User: The target is protein-disulfide reductase from Rhabditomorpha.

Target sequence: MYLDFSKHTPLFTMLAKSLLQIIALYFSAMWCPSCRQFTPKLARFYQSLKEAGKNLEIVLVSRDREDEDLKEYLVDHCGGWLAIPFGDERIQEYLAKYEVPTIPALKVLKPDGSILIADARNQVQEKGRDDPVKLFEEWEKQYNE

Starting minibinder: GESFLKEAEEVVRTGYRQPKAEIVLDELREEMKRLGISEEDIEEELEYYKVMAMVMLKRKQRYLKEGLSREEMLREFEKMRDQAIEEYREKKRQ

Predicted starting complex, target first:
Amino acid sequence: MYLDFSKHTPLFTMLAKSLLQIIALYFSAMWCPSCRQFTPKLARFYQSLKEAGKNLEIVLVSRDREDEDLKEYLVDHCGGWLAIPFGDERIQEYLAKYEVPTIPALKVLKPDGSILIADARNQVQEKGRDDPVKLFEEWEKQYNE
Amino acid sequence: GESFLKEAEEVVRTGYRQPKAEIVLDELREEMKRLGISEEDIEEELEYYKVMAMVMLKRKQRYLKEGLSREEMLREFEKMRDQAIEEYREKKRQ
């Protein structure tokens, strides 16, 4: 009688918690010098938020040209966040949908998938080091409106 | 409220897509692989979780407008899961 849910209860909990996180798409690439300079700052910001129990998830949308480069970037240079798989049609779809002319770019999404904060890279650069929690709470306030 | 199965049918019929649901489903796929679930079973489970995630996201939009906290929304998701199980059992008896 236990159909799919009783067999996979930890997966439902994972799904439920993940769906409540605020998502930011990080358009970036390992070959990009300015991305390499920004990524450590974003990683520090993300880690500070995780330590404070804040519900942000970052998803790398990589413009790297090889799967191995994407994986190396994600593992060795990024802050432990997620990535769209190499070769996935969503990479080009999101570049177009979120109008990303240059990288690095960070786009915080509304619950419906539209843009909440289009210029989050600059905000992280300017405000993310000194008071990361305050910056995230500003995003969260707008998200909940 | 609304029946889970009826909401699920609406989501499938309209072809509703959200980046967040797709991203989370990638995470579930990787976790199922770590658990040793076969590729055939993974694809079957993901179809079900895909519909589940989309219904949850539509309900989340409503809950946010109603002012529910994160904990209250998690509790509502658990109620939805129980509702889905019960509706499946009722349908199976037919």

All structures and binding effects discussed here are predicted by computation rather than measured.

What does Gln61Glu do? Binder Gln61, in helix 3, grazes target Pro111 and Asp112.

Expert: Predicted binding is about the same, so the starting sequence remains the working design. Glu61 only brushes target Asp112, probably too lightly for its charge to matter.

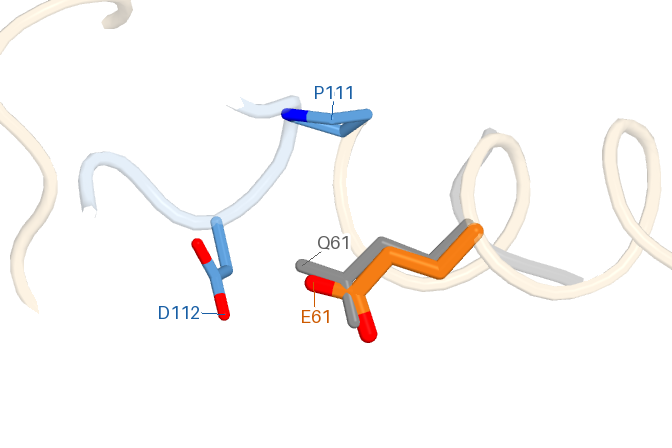
Gln61Glu beside target Pro111 and Asp112, with the old side chain gray, the new one orange and target residues blue. The close-ups each come from a single predicted structure, whose polar contacts are dashed; the discussion ignores those that don't recur across predictions.

User: And Lys20Gln, in helix 2? The lysine rests against target Leu19 and Ile23 and hydrogen-bonds to the Gln21 backbone.

Expert: This mutant is a far better predicted binder and becomes the working design. Gln20 keeps the packing and bonds to the target backbone at Ser18, Leu19 and Gln21. Its neutral amide can both donate and accept hydrogen bonds, which likely suits this stretch of backbone.

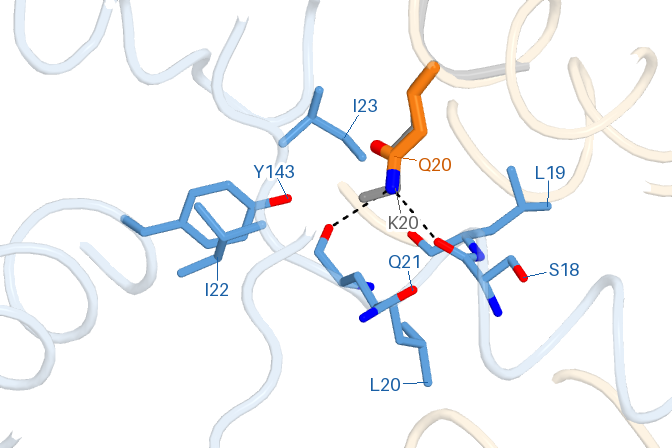
Lys20Gln with target Ser18, Leu19, Gln21 and Ile23.

User: What about Arg81Phe, in helix 4, where the arginine lies against target Phe5 and Phe12?

Expert: It is predicted to destabilize the complex, so Arg81 stays. The new ring meets the same phenylalanines, leaving no clear local explanation, although binder Leu64 and Leu74 lose contacts elsewhere.

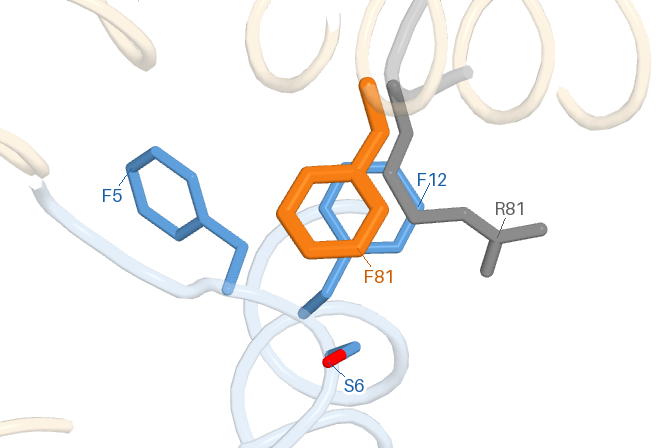
Arg81Phe near target Phe5 and Phe12.

User: Next come Glu2Lys, Ala21Pro, Val24Ile and Ile85Val. Binder Glu2 has no steady partner, Ala21 grazes target Leu19, Val24 touches target Leu15, Ser18 and Leu19, and Ile85 meets target Phe5.

Expert: The result is a poorer predicted binder and is dropped. Pro21 and Ile24 lose target Leu19, Val85 scarcely reaches target Phe5, and Lys2 remains free. Thinner hydrophobic packing may be responsible, but no mutation is isolated.

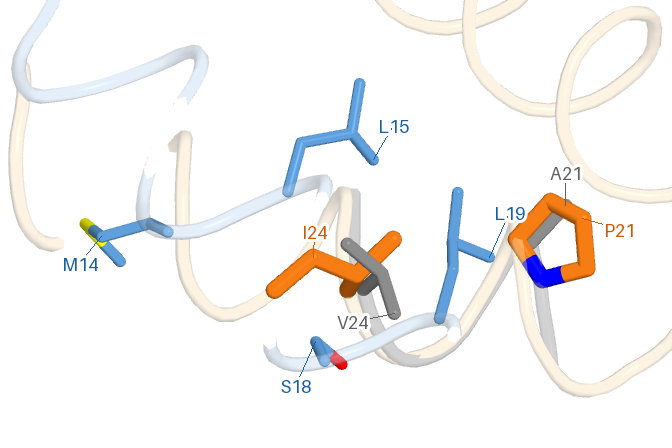
Val24Ile and Ala21Pro with target Leu15, Ser18 and Leu19.

User: How about Pro19Arg, Arg70Thr, Phe77Val and Glu78Asp? Binder Pro19 touches target Tyr94 and Leu109, and Arg70 meets target Leu20 and Asn55. Phe77 covers target Phe12, Ala16 and Leu20, while Glu78 skims that Phe12.

Expert: Together they are predicted to destabilize the complex greatly, and none is kept. No reliable binding arrangement emerges, so the new contacts are unknown. Shrinking Phe77 or putting a charge at binder position 19 could plausibly spoil hydrophobic packing.

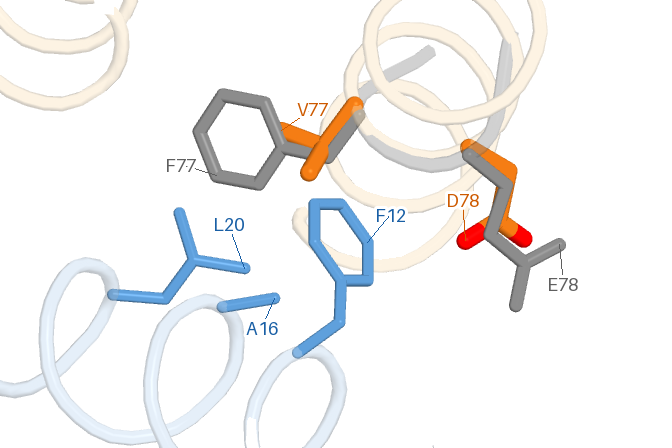
Phe77Val and Glu78Asp, laid onto the working design's pose, near target Phe12, Ala16 and Leu20.

User: Consider Gln20Leu, Met56Phe, Met73Thr and Leu74Glu. Binder Gln20 makes those backbone bonds, and Met56 contacts target Phe12, Leu15, Ala16 and Leu19. Met73 and Leu74 share target Leu20, with Leu74 also reaching target Ala16 and Lys17.

Expert: This is a much poorer predicted binder, so the working design stands. Its placement on the target is uncertain. Leucine cannot make the amide's hydrogen bonds, and the other mutations may crowd the hydrophobic face or make it too polar.

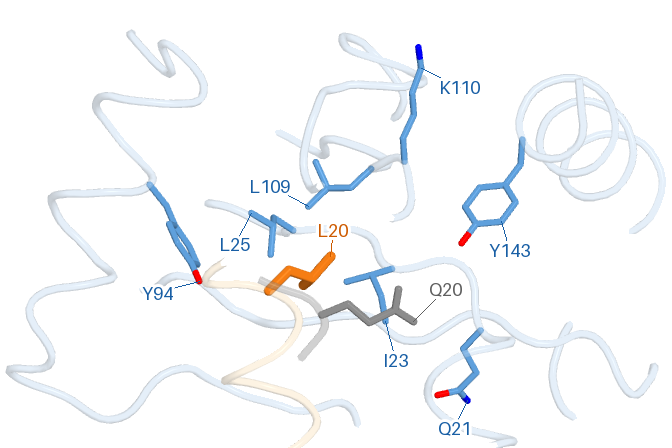
Gln20Leu with target Gln21, Ile23 and Leu109.

User: What does Glu45Leu do? This helix 3 glutamate leans on target Leu3.

Expert: It leaves predicted stability essentially unchanged and is not adopted. Leu45 merely grazes target Met1, so it probably buries little of its hydrophobic surface.

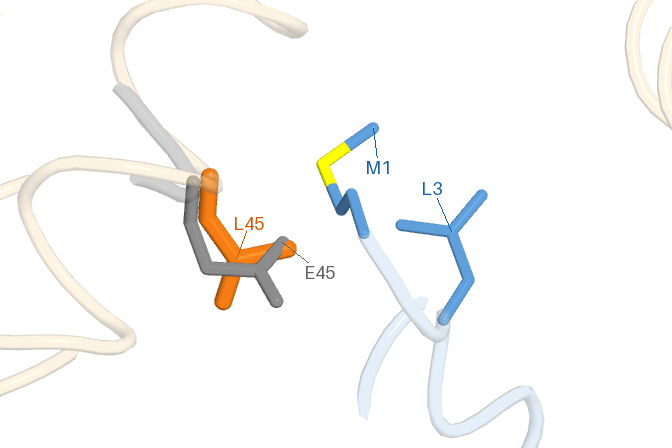
Glu45Leu near target Met1 and Leu3.

User: And Tyr49Val, one turn along? The tyrosine touches target Leu3, Phe5, Leu11 and Leu15.

Expert: The mutant is an equivalent predicted binder, and Tyr49 stays. Valine retains only target Leu3 and Leu15, while binder Met52 picks up that Leu15, perhaps compensating.

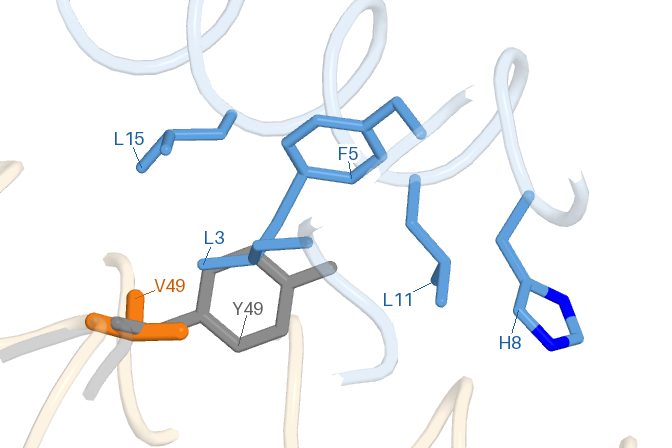
Tyr49Val among target Leu3, Phe5, Leu11 and Leu15.

User: What about Tyr16Asn, Glu45Trp, Lys60Arg and Tyr88Glu? Binder Tyr16 has no lasting contact, Glu45 meets target Leu3, and Tyr88 meets target Tyr2. Lys60 touches target Leu20 and hydrogen-bonds to target Tyr143 and the Leu19 backbone.

Expert: Predicted binding hardly moves, so none carries forward. Arg60 keeps both bonds and adds one to the target Pro111 backbone, while Trp45 spans target Leu3, Lys7 and Leu11. Asn16 stays free, Glu88 only brushes target Met1, and binder Met52 loses target Phe5. Gains and losses may cancel.

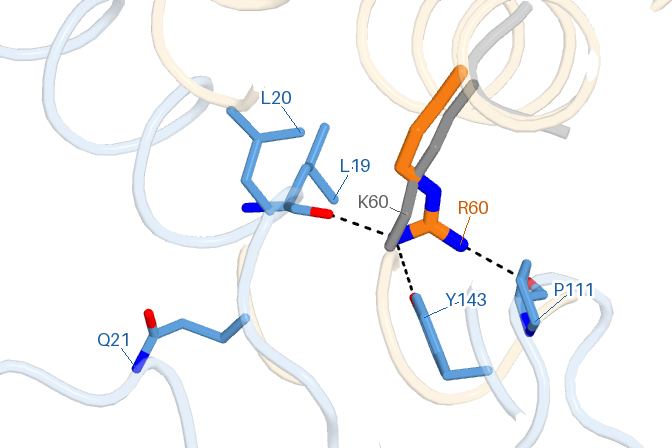
Lys60Arg with target Leu19, Pro111 and Tyr143.

User: Next are Pro19Phe, Asp26Lys, Glu45Ser and Leu64Tyr. Binder Pro19 sits on target Tyr94 and Leu109, Asp26 forms a salt bridge with target Arg90, Glu45 meets target Leu3, and Leu64 touches target Pro111 and Tyr143.

Expert: The set is predicted to destabilize the complex severely and is discarded. Phe19 reaches a broader patch, including target Leu25, Val59 and Ile84, Tyr64 keeps its partners, and Ser45 nearly loses contact. The binder shifts, and the salt bridges to target Arg90 and Glu93 disappear. The bulky ring and the charge reversal are both plausible causes.

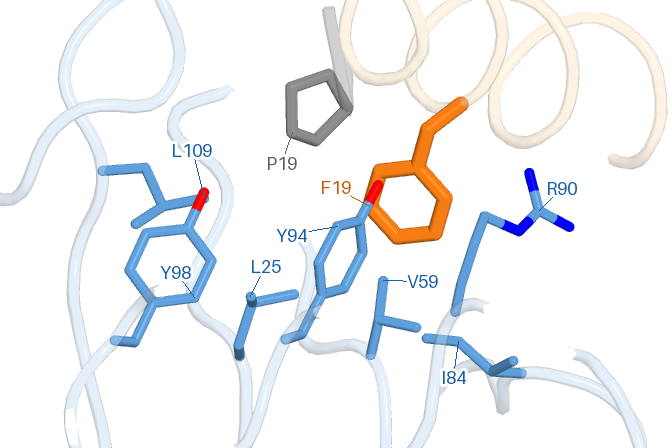
Pro19Phe among target Leu25, Val59, Ile84, Arg90 and Tyr94.

User: And Lys92Met, in helix 4? The lysine has no steady target contact.

Expert: It is neither a better nor a poorer predicted binder, and Lys92 remains. Methionine finds no steady partner either, which likely explains the indifference.

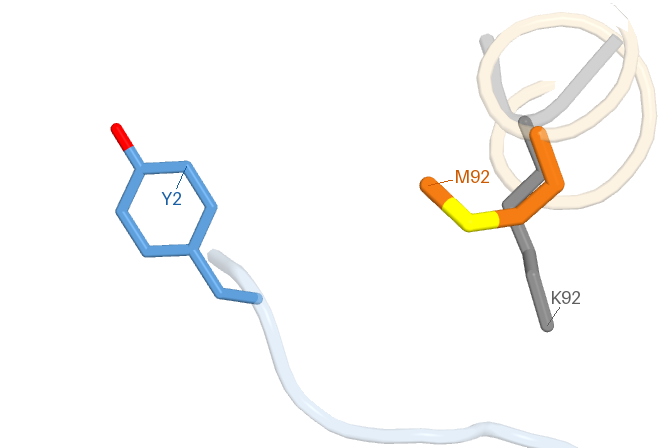
Lys92Met with target Tyr2.

User: How do Glu27Asp, Leu28Pro, Tyr88Phe and Lys92Phe fare? Binder Glu27 touches target Leu82 near the like-charged Glu57, Leu28 covers target Met14 and Leu15, Tyr88 meets target Tyr2, and Lys92 is free.

Expert: They give a far poorer predicted binder and are set aside. Both phenylalanines reach target Tyr2, but Asp27 loses contact, Pro28 only skims target Leu11 and Met14, and the binder shifts off target Glu93 and Tyr94. Proline may distort helix 2, though it is not tested alone.

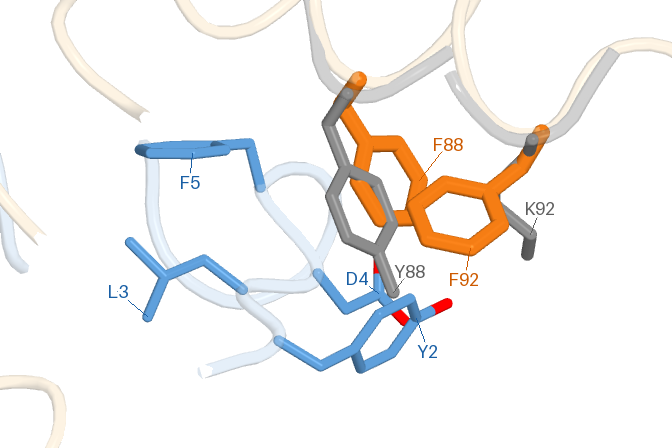
Tyr88Phe and Lys92Phe near target Tyr2, Leu3 and Asp4, with the old binder laid onto the new pose.

User: What of Gln20Glu, Ala21Trp, Tyr48Val and Ile85Leu? Binder Gln20 bonds to the target backbone, Ala21 grazes target Leu19, Tyr48 touches target Leu3 and Phe5, and Ile85 shares that Phe5.

Expert: These are predicted to destabilize the complex strongly, so the working design holds. Glu20 keeps only target Ile23, Trp21 adds no packing, Val48 loses target Leu3, and Leu85 loosens from target Phe5. Charged glutamate cannot donate hydrogen bonds to backbone carbonyls, which probably contributes.

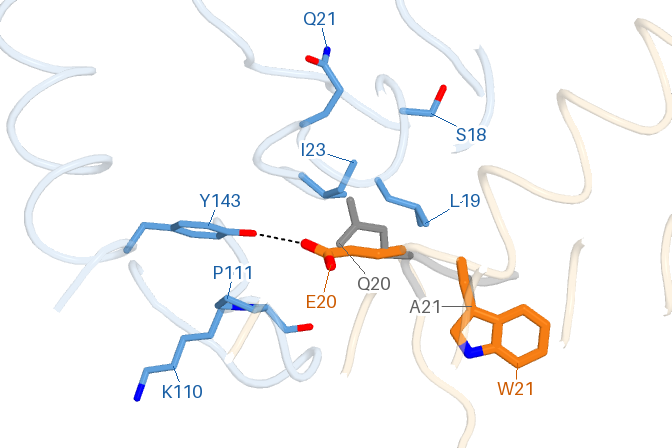
Gln20Glu and Ala21Trp with target Ser18, Leu19, Gln21 and Ile23.

User: Consider Glu22Asp, Leu28Arg, Glu31Lys and Tyr48Phe. Binder Glu22 lies against target Arg90, Leu28 against target Met14 and Leu15, Glu31 against target Leu11 and Met14, and Tyr48 against target Leu3 and Phe5.

Expert: A much poorer predicted binder results, and it is not kept. Asp22 retains its partner and Phe48 adds target His8, but Arg28 touches only target Leu11, and Lys31 hardly reaches target Met14. Replacing leucine with a charge on this hydrophobic helix is a likely cost.

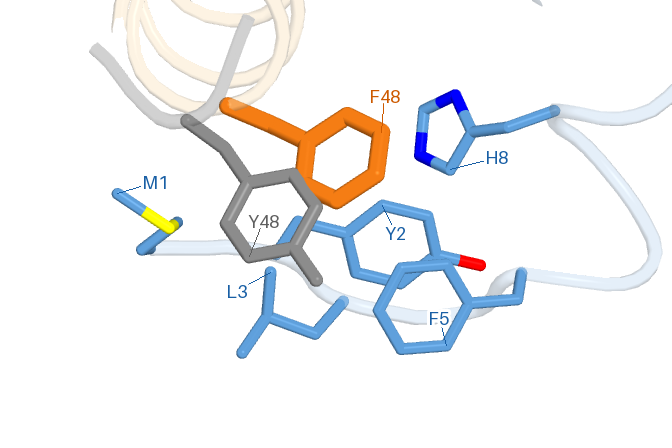
Tyr48Phe near target Leu3, Phe5 and His8.

User: And Gln20Ile, Val24Ile, Glu27Phe and Gln61Pro? Binder Gln20 holds the target backbone, Val24 touches target Leu15, Ser18 and Leu19, Glu27 meets target Leu82, and Gln61 now rests on target Pro111 and Asp112.

Expert: This combination is predicted to destabilize the complex greatly and is dropped. Ile20 contacts target Ile23 and Leu109 without the backbone bonds. Ile24 loses target Leu15, Phe27 keeps target Leu82, and Pro61 disengages. Both the missing bonds and a proline within helix 3 could matter.

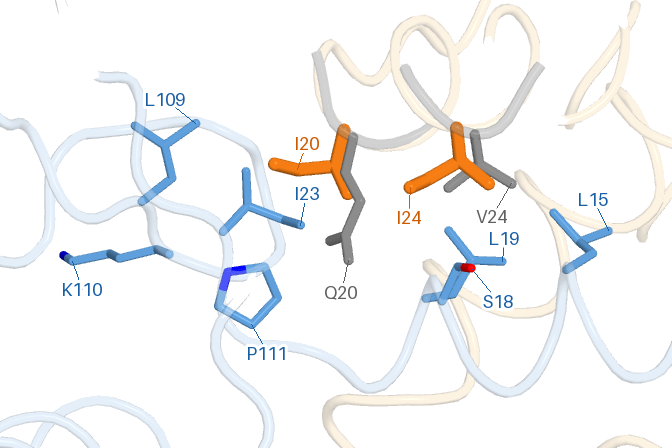
Gln20Ile and Val24Ile with target Ser18, Leu19, Ile23 and Leu109.

User: What about Gln18Asn, Val24Ala, Gln61Glu and Leu64Ile? Binder Gln18, in a loop, bonds to the target Pro111 backbone and touches Asp112, and Gln61 contacts the same pair. Val24 meets target Leu15, Ser18 and Leu19, and Leu64 meets target Pro111 and Tyr143.

Expert: Together they are predicted to stabilize the complex, and this mutant becomes the working design. Ile64 adds target Asn144, Asn18 keeps the backbone bond, and Glu61 rests on target Asp112. Ala24 only grazes its neighbors, while binder Ala53 gains target Leu15. The helices may settle more comfortably, but no single mutation can be credited, and Gln61Glu alone makes little difference in the starting design.

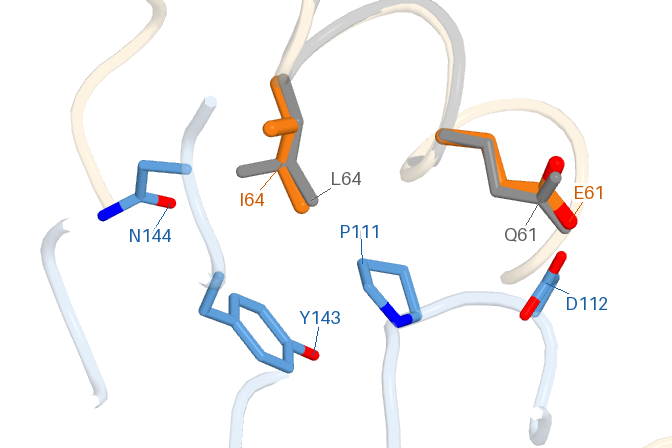
Leu64Ile and Gln61Glu with target Pro111, Asp112, Tyr143 and Asn144.

User: And Lys60Glu? Here the lysine touches target Pro111 and hydrogen-bonds to target Tyr143 and the Leu19 backbone.

Expert: That makes a poorer predicted binder, so Lys60 stays. Glu60 retains only the bond to target Tyr143. The target backbone probably needs a long hydrogen-bond donor here, as lysine and arginine both provide.

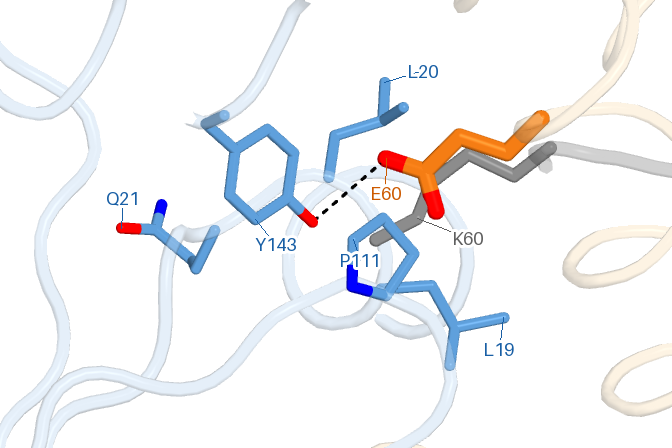
Lys60Glu with target Leu19, Pro111 and Tyr143.

User: Which design is best overall?

Expert: The one carrying Gln18Asn, Lys20Gln, Val24Ala, Gln61Glu and Leu64Ile. It is a far better predicted binder than the start, with a confidently modelled interface.

Final sequence: GESFLKEAEEVVRTGYRNPQAEIALDELREEMKRLGISEEDIEEELEYYKVMAMVMLKRKERYIKEGLSREEMLREFEKMRDQAIEEYREKKRQ

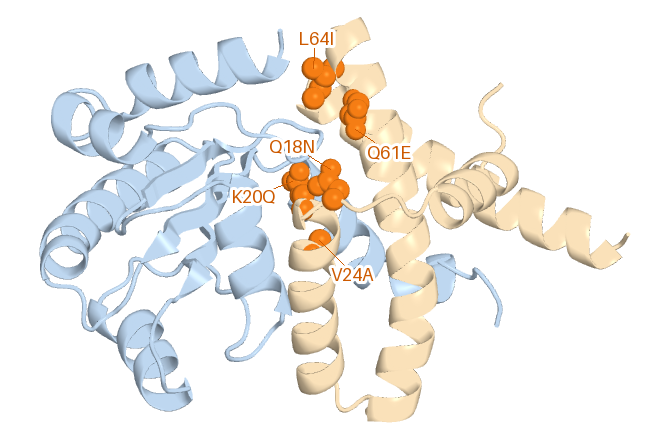
The final complex, with the target pale blue, the binder pale orange and side chains that differ from the start as orange spheres.

User: What does this target want from a binder?

Expert: The predictions most clearly favor hydrogen bonds to the target backbone around Ser18, Leu19 and Gln21, supplied by glutamine at binder position 20 and a long donor such as lysine at 60.

They also favor hydrophobic cover for target Phe5 and the helix running through Leu11 to Leu20, provided by binder Leu28, Met52, Met56, Phe77 and Ile85. Salt bridges join binder Arg17 to target Glu93 and binder Asp26 to target Arg90. Support for these features comes from modelled contacts and combined mutations, as does the preference for binder Asn18, Ala24, Glu61 and Ile64 together.

Binder positions 45, 49 and 92 tolerate the single mutations tried. The predictions disfavor glutamate at 60 and phenylalanine at 81, along with combinations that remove the amide at 20, put proline at 28 or 61, reverse the charge at 26, or bring charges onto the hydrophobic face.